# Shaping a minibinder against a putative sterol carrier protein

The binder covers a mostly helical surface of a putative sterol carrier protein from Desulfallaceae, where methionine, phenylalanine and isoleucine side chains lie among charged and polar neighbours.

Target sequence: MSLQELMTGLQTKLDADPSKMAGITATYQFKMSGDGGGDYHVVITDGEARLNRGVADNPSITISMDAADFKDLVAGKIDAMSAFITRKLKIDGDISLAMRLHALLG

Starting binder, with 89 residues in three helices: SEESEEALRLLEEAIFRFYNLVKEVLEEEEKGDKEEEEEARERAKRAYREMKKEARRYLEERKRNGEEVSEEMLQRIIRSGIKRVAELA

Modelled complex:
Amino acid sequence: MSLQELMTGLQTKLDADPSKMAGITATYQFKMSGDGGGDYHVVITDGEARLNRGVADNPSITISMDAADFKDLVAGKIDAMSAFITRKLKIDGDISLAMRLHALLG
Amino acid sequence: SEESEEALRLLEEAIFRFYNLVKEVLEEEEKGDKEEEEEARERAKRAYREMKKEARRYLEERKRNGEEVSEEMLQRIIRSGIKRVAELA
């Protein structure tokens, strides 16, 4: 499964249940490294999410991870909080948005 | 029940501790203090395990009181708790 397919799947899940991000207006930047990596950002406007390729001008939070590890994260093979505390997942930006990452991915 | 209320209180305290430790990791990382960051990370790892343990206890108490419980309910309770703590910060 490609990174683009994973990100599109996340968009579909968020479209199906906008309450997951209700009350949130933010831009989540994803910077995925290694083979199969790439940059994507998700613009959330009061719970409605839109996926975009590339780097946003002023993201609220940047999430960096090896693309292979990100695939494992989305598949549920590794846990987001465990990935953060073991340094597989790097976070830069708004801490409160970082703490909501599991709602975005799950 | 009194047992369910106590289990929920303990779970909420564990969520609060975990959130603040993750916040500390992020703050120490931003400052570049690698020793403090590593110590905060180890504390966050322990707090995460404790939070999951308390969440499981809470679900068991609700089940003992005849309530239907699920892993999805557990996840919603944890996510709700983290969101509330984040909004207070």

All structures and outcomes here are computed rather than measured, so real binding may differ. Each step modifies the best design so far, and replacements are carried forward only where stated.

## Step 1: E27L

What does E27L, in helix 1, do to target engagement?

Result: Probably little changes. Neither glutamate nor leucine makes steady contact with the target, so the added nonpolar surface appears to go unused.

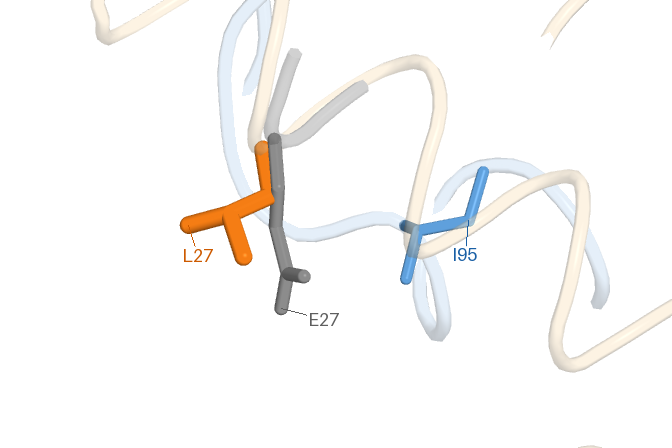
E27L near target I95, with the old side chain gray, the new one orange and the target residue blue. Here and below, any dashes link polar atoms that lie close in one sampled model; the description keeps to bonds found in a majority of the models.

## Step 2: R41Q

Is the binder worse after R41Q, in helix 2?

Result: Yes, it is predicted to bind far worse. Arginine hydrogen-bonds to the backbone of target F84 and lies against target I85 and R87, despite sharing the latter's charge. With glutamine, the binder cannot be placed reliably. The shorter side chain may lack the nonpolar reach this site needs.

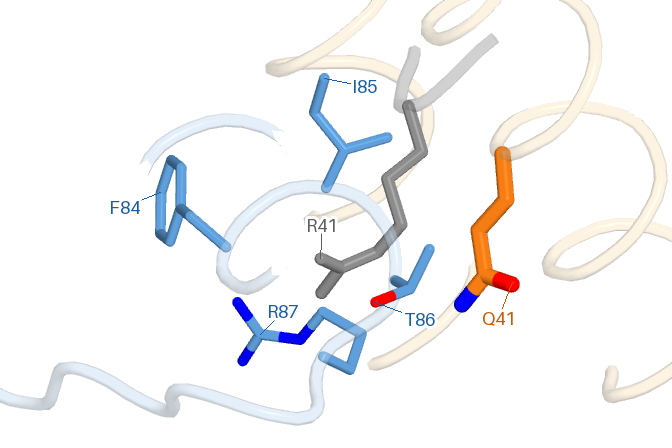
R41Q beside target F84, I85, T86 and R87.

## Step 3: K23L

Does K23L, in helix 1, raise, lower or preserve binding?

Result: It preserves predicted binding. Lysine rests on target I95, whereas leucine only grazes it. New contacts, from binder Y48 to target I85 and binder R79 to target G106, may compensate.

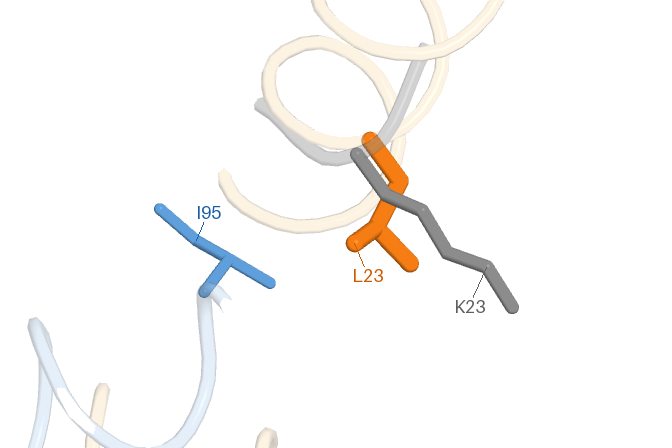
K23L beside target I95.

## Step 4: I82S

How does I82S, in helix 3, affect engagement?

Result: Much stronger engagement is predicted. Isoleucine leans on target M99, while serine hydrogen-bonds to target H102. Binder F18 and Y48 also gain contact with target I85, and Y48 with target S82. A small hydroxyl-bearing side chain plausibly suits the histidine and lets the helices settle closer. I82S is carried forward.

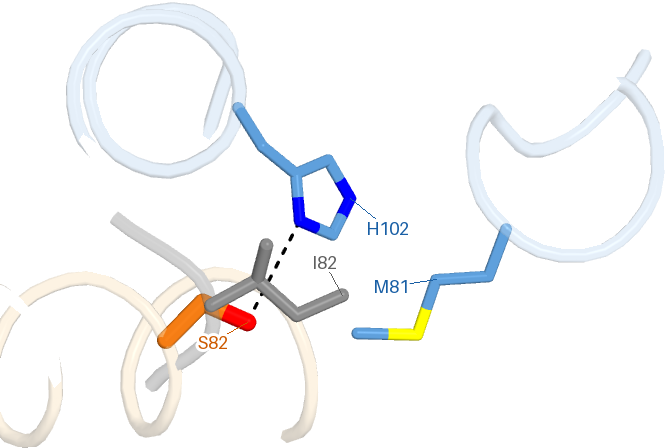
I82S with target M81 and H102, the old binder laid onto the new pose.

## Step 5: Y48V and R64G

Do Y48V and R64G, both in helix 2, make a worse binder than the best design so far?

Result: No, predicted binding is about the same. At binder position 48, valine gives up tyrosine's hydrogen bond to target D79 and its contact with target S82, but still meets target M81 and I85. This suggests the hydrogen bond is dispensable. Binder position 64 has no steady contact either way.

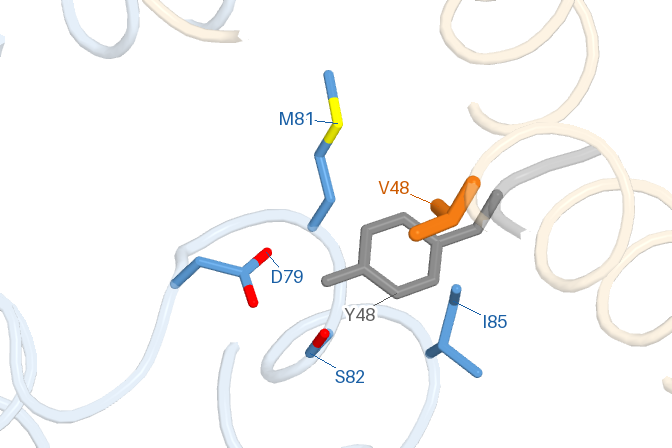
Y48V with target D79, M81, S82 and I85.

## Step 6: E29M and V85I

Consider E29M in helix 1 with V85I in helix 3. Is binding raised, lowered or preserved?

Result: Predicted binding is lowered. Binder E29 only brushes target I91, whereas methionine reaches target F84 and I95. But the binder shifts: its positions 19 and 85 leave target M99, and its V22 moves from target F84 and I95 to target M81 and I85. This rearrangement may outweigh the new packing, and neither replacement can be blamed alone.

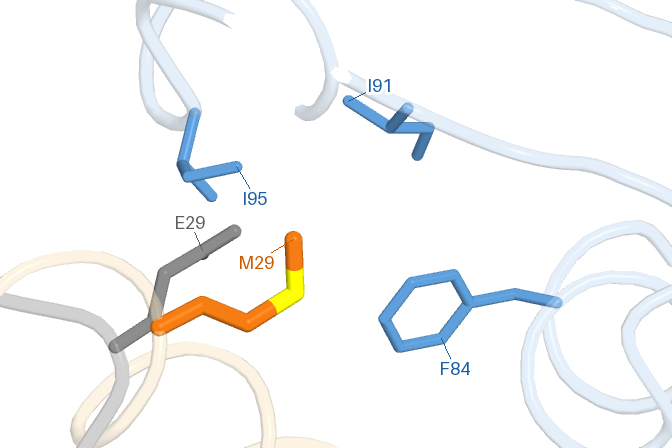
E29M with target F84, I91 and I95, the old binder laid onto the new pose.

## Step 7: Y19E

What follows for engagement from Y19E, in helix 1?

Result: Far weaker engagement is expected. Tyrosine lies against target M81 and M99 and hydrogen-bonds to target H102. Glutamate keeps only the M99 contact, the pose shifts, and binder M51 and I78 lose target M81. A charged carboxylate is probably a poor substitute for a ring between methionines.

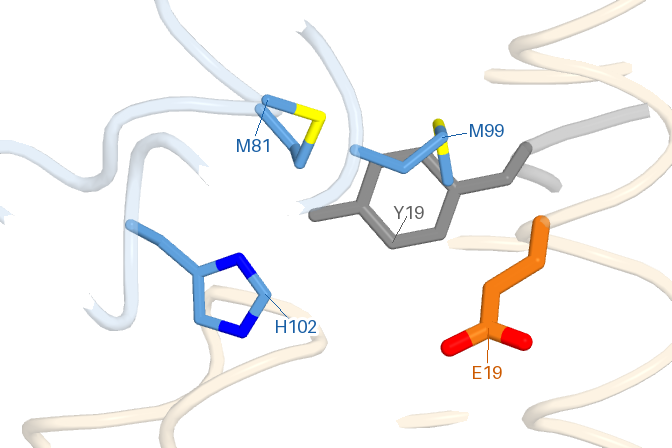
Y19E with target M81, M99 and H102.

## Step 8: Y19W and R41M

Is the binder worse with Y19W in helix 1 and R41M in helix 2?

Result: No, it is predicted to bind better. Tryptophan loses tyrosine's hydrogen bond but still touches target M81, M99 and H102, and adds target I95 and A98. Methionine trades arginine's hydrogen bond for packing across target F84, I85 and R87, and removes a positive charge beside R87. Broader nonpolar contact and less repulsion may both help, though their shares are unknown. Both replacements are carried forward with I82S.

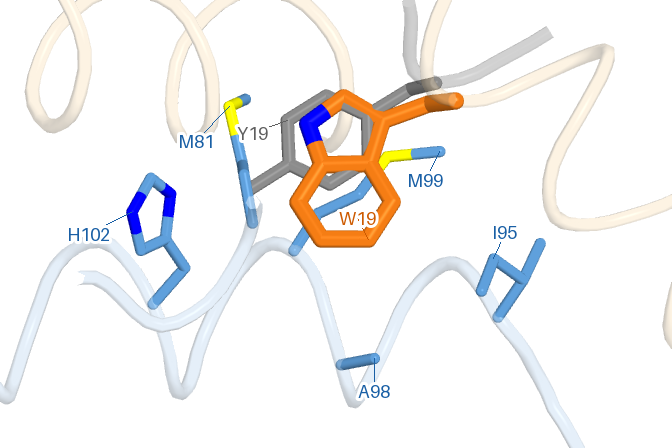
Y19W among target M81, I95, A98, M99 and H102.

## Step 9: A86I

Does A86I, in helix 3, raise, lower or preserve binding?

Result: It lowers predicted binding. Isoleucine meets target M99 and R100 just as alanine does, but binder S82 stops packing against target H102, and binder K83 leaves target A103. The extra bulk may prop the helix away from the surface.

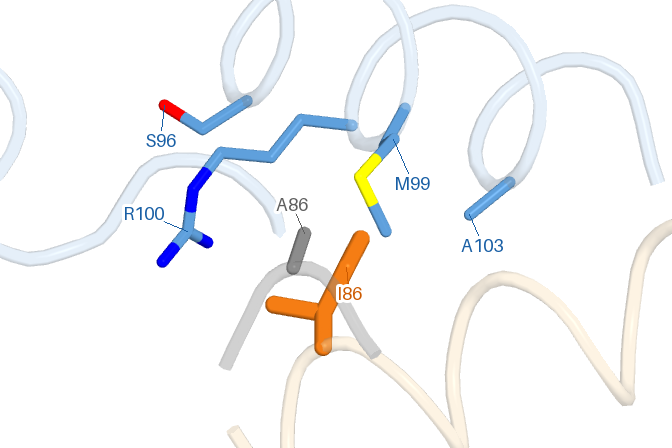
A86I with target S96, M99, R100 and A103.

## Step 10: I78Q

What does I78Q, in helix 3, mean for engagement?

Result: Weaker engagement is predicted. Both side chains touch target M81, but binder W19 loses target A98 and binder A86 loses target R100. A polar amide is probably a poorer partner for methionine than isoleucine's hydrocarbon.

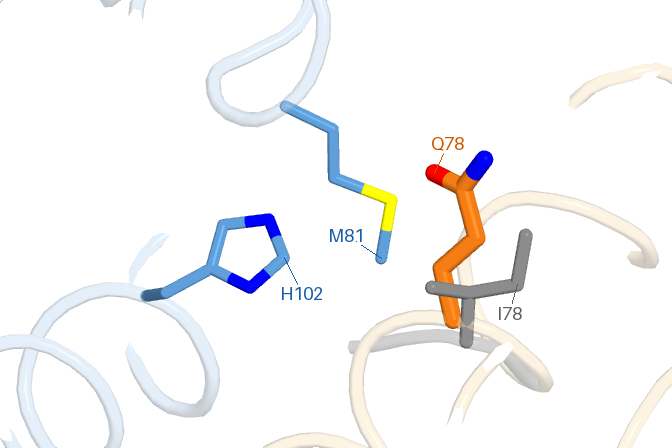
I78Q with target M81 and H102.

## Step 11: W19F

Does W19F, in helix 1, leave the binder worse than the best design so far?

Result: Yes, modelled binding is worse. Phenylalanine keeps target M81, M99 and H102 but loses target I95 and A98. Gains elsewhere, including a hydrogen bond from binder S82 to the backbone of target M99, do not make up for it. Tryptophan's larger ring system seems valuable in itself.

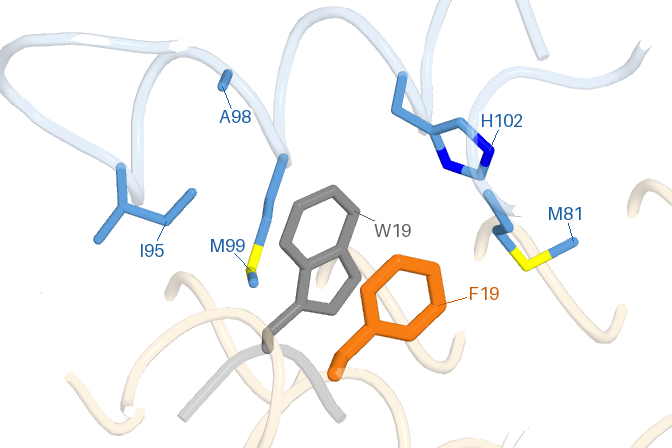
W19F among target M81, I95, A98, M99 and H102.

## Step 12: V22E

Consider V22E, in helix 1. Does binding rise, fall or hold?

Result: Predicted binding falls sharply. Valine sits against target F84 and I95, and with glutamate no dependable bound arrangement emerges. The likely cause is the cost of burying a charge against those nonpolar side chains.

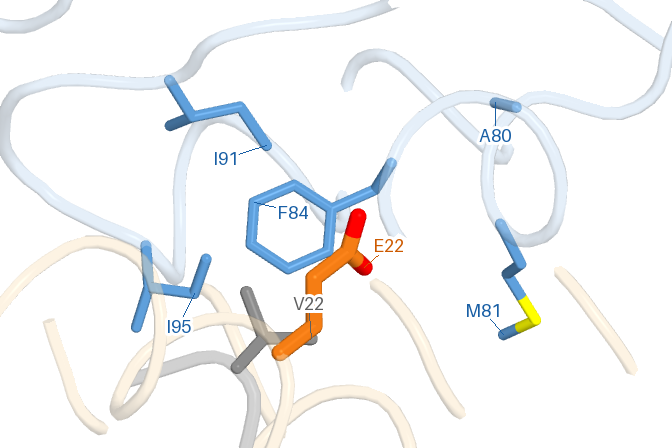
V22E with target A80, M81, F84, I91 and I95, the variant laid onto the earlier design's pose.

## Step 13: M41Y and I78Q

How does engagement respond to M41Y in helix 2 with I78Q in helix 3?

Result: It is predicted to be far weaker. Tyrosine keeps target F84 and R87 but loses methionine's contact with target I85, and the salt bridge from binder E37 to target R87 disappears. Binder Q78 only skims target D79, M81 and H102. Since I78Q alone costs less, the rigid ring probably adds a penalty.

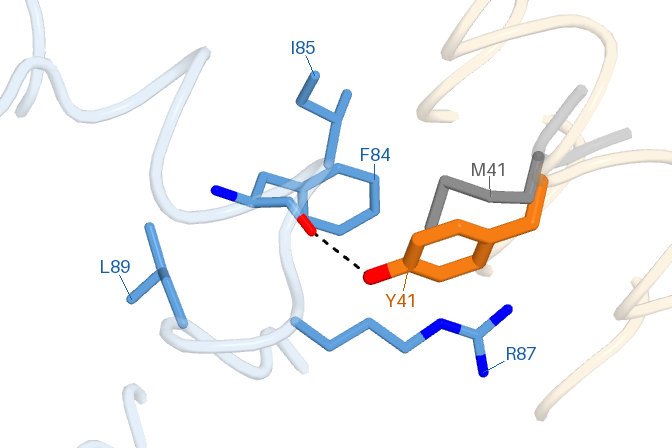
M41Y with target F84, I85, R87 and L89.

## Step 14: A44V

Is the binder worse after A44V, in helix 2?

Result: No, it is expected to bind about the same. Valine rests on target I85, which alanine hardly reaches. However, binder F18 loses that same residue, and binder Y48 and V85 lose target S82 and M99 respectively, so gains and losses may cancel.

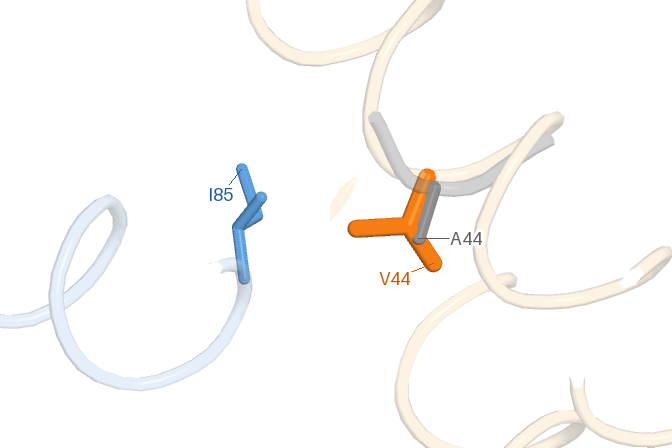
A44V beside target I85.

## Step 15: E2R and I78Q

Do E2R in helix 1 and I78Q in helix 3 raise, lower or preserve binding?

Result: They lower predicted binding. Binder position 2 has no steady contact before or after. Binder Q78 only grazes target M81, and binder W19 loses target I95, A98 and H102 while gaining target A80. The outcome resembles that of I78Q alone, suggesting E2R does little.

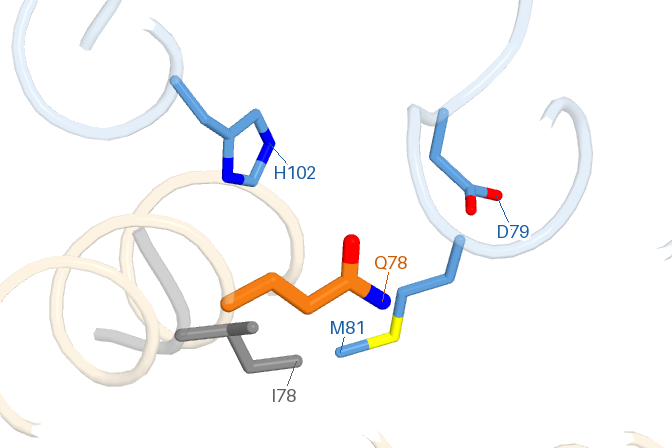
I78Q with target D79, M81 and H102.

## Step 16: I78T

What is the consequence of I78T, in helix 3, for engagement?

Result: Weaker engagement is expected. Threonine touches target M81 as isoleucine does, so the contacts do not explain the drop. Taken with I78Q, it suggests a preference for a nonpolar side chain here.

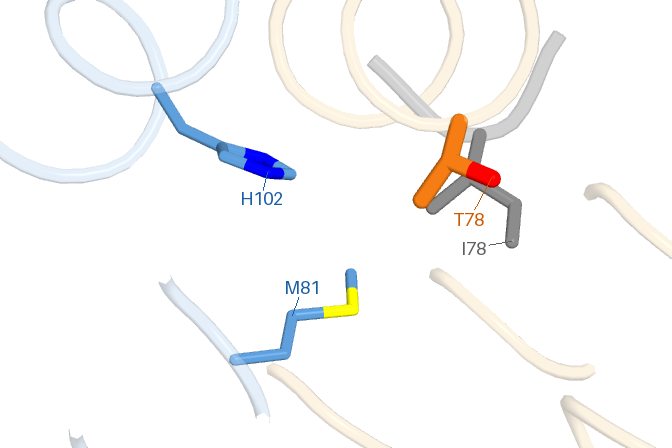
I78T with target M81 and H102.

## Step 17: L26V

Does L26V, in helix 1, make a worse binder?

Result: No, computed binding is about the same. Valine retains leucine's contacts with target F84 and I91 and adds target I95, while binder E29 comes near the like-charged target D92. Either aliphatic side chain seems to suit this patch.

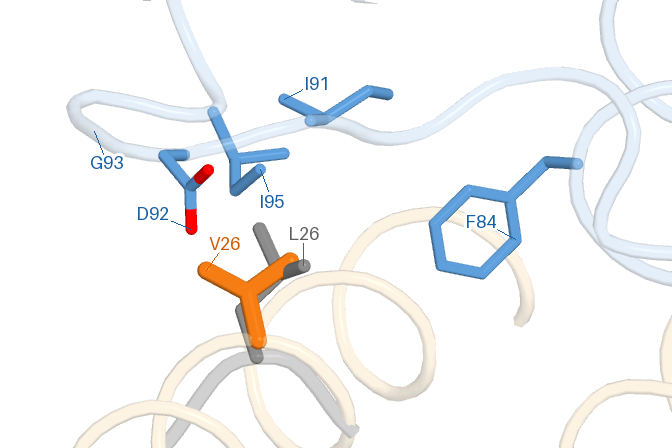
L26V with target F84, I91, D92, G93 and I95.

## Step 18: R79S and A89Q

Consider R79S in helix 3 with A89Q at the binder's end. Is binding raised, lowered or preserved?

Result: Predicted binding is lowered. Arginine spans target H102 and G106, while serine reaches only H102. Binder W19 and S82 both lose that histidine, hydrogen bond included. Binder position 89 makes no steady contact, so R79S is the likelier cause, though it is not tested alone.

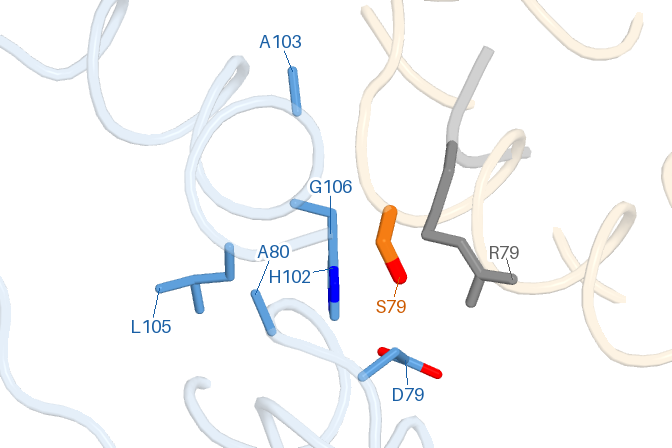
R79S with target D79, A80, H102, A103, L105 and G106.

## Step 19: M51Y

What does M51Y, in helix 2, do to engagement?

Result: Weaker engagement is predicted. Tyrosine keeps methionine's contact with target M81, but binder W19 loses target A98 and H102. The stiffer, bulkier ring may disturb the tryptophan's fit.

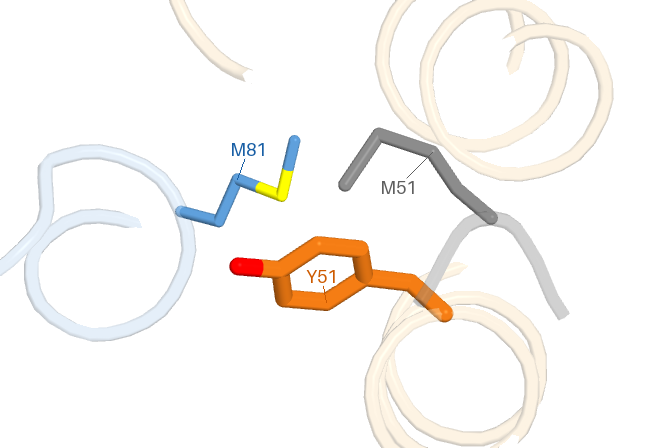
M51Y beside target M81.

## The best design overall

The best design comes from step 8 and carries Y19W, R41M and I82S. It is predicted to bind far better than the starting design, with a confidently modelled interface.

Final sequence: SEESEEALRLLEEAIFRFWNLVKEVLEEEEKGDKEEEEEAMERAKRAYREMKKEARRYLEERKRNGEEVSEEMLQRIIRSGSKRVAELA

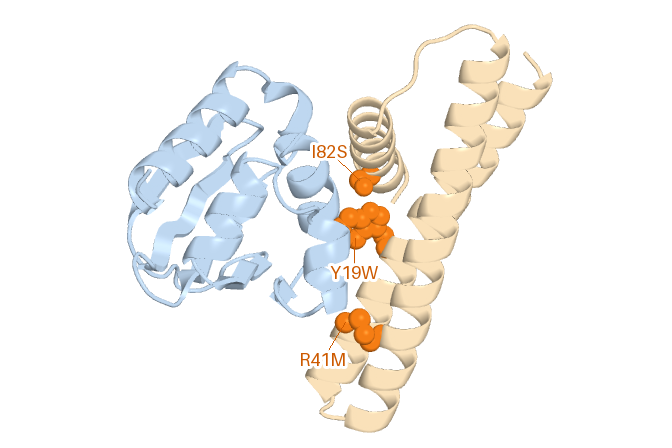
The final complex, with the target pale blue, the binder pale orange and side chains that differ from the start as orange spheres.

## What this target wants from a binder

The predictions favor nonpolar cover for target M81, F84, I85, I95 and M99. On binder helix 1, that means a broad aromatic at position 19, preferably tryptophan, with valine at 22 and leucine or valine at 26. Glutamate at 19 or 22 is strongly disfavored.

On helix 2, they favor long, flexible methionines at 41 and 51. Arginine is workable at 41, but glutamine there and tyrosine at either position are best avoided. Position 48 accepts tyrosine or valine, and binder E37 and E38 offer salt bridges to target R87.

On helix 3, they favor isoleucine over polar residues at 78, a serine at 82 to hydrogen-bond with target H102, a small alanine at 86, and probably arginine's reach at 79. Extra nonpolar surface is not enough by itself: it brings no predicted gain at 27 or 44, and at 86 it costs predicted binding.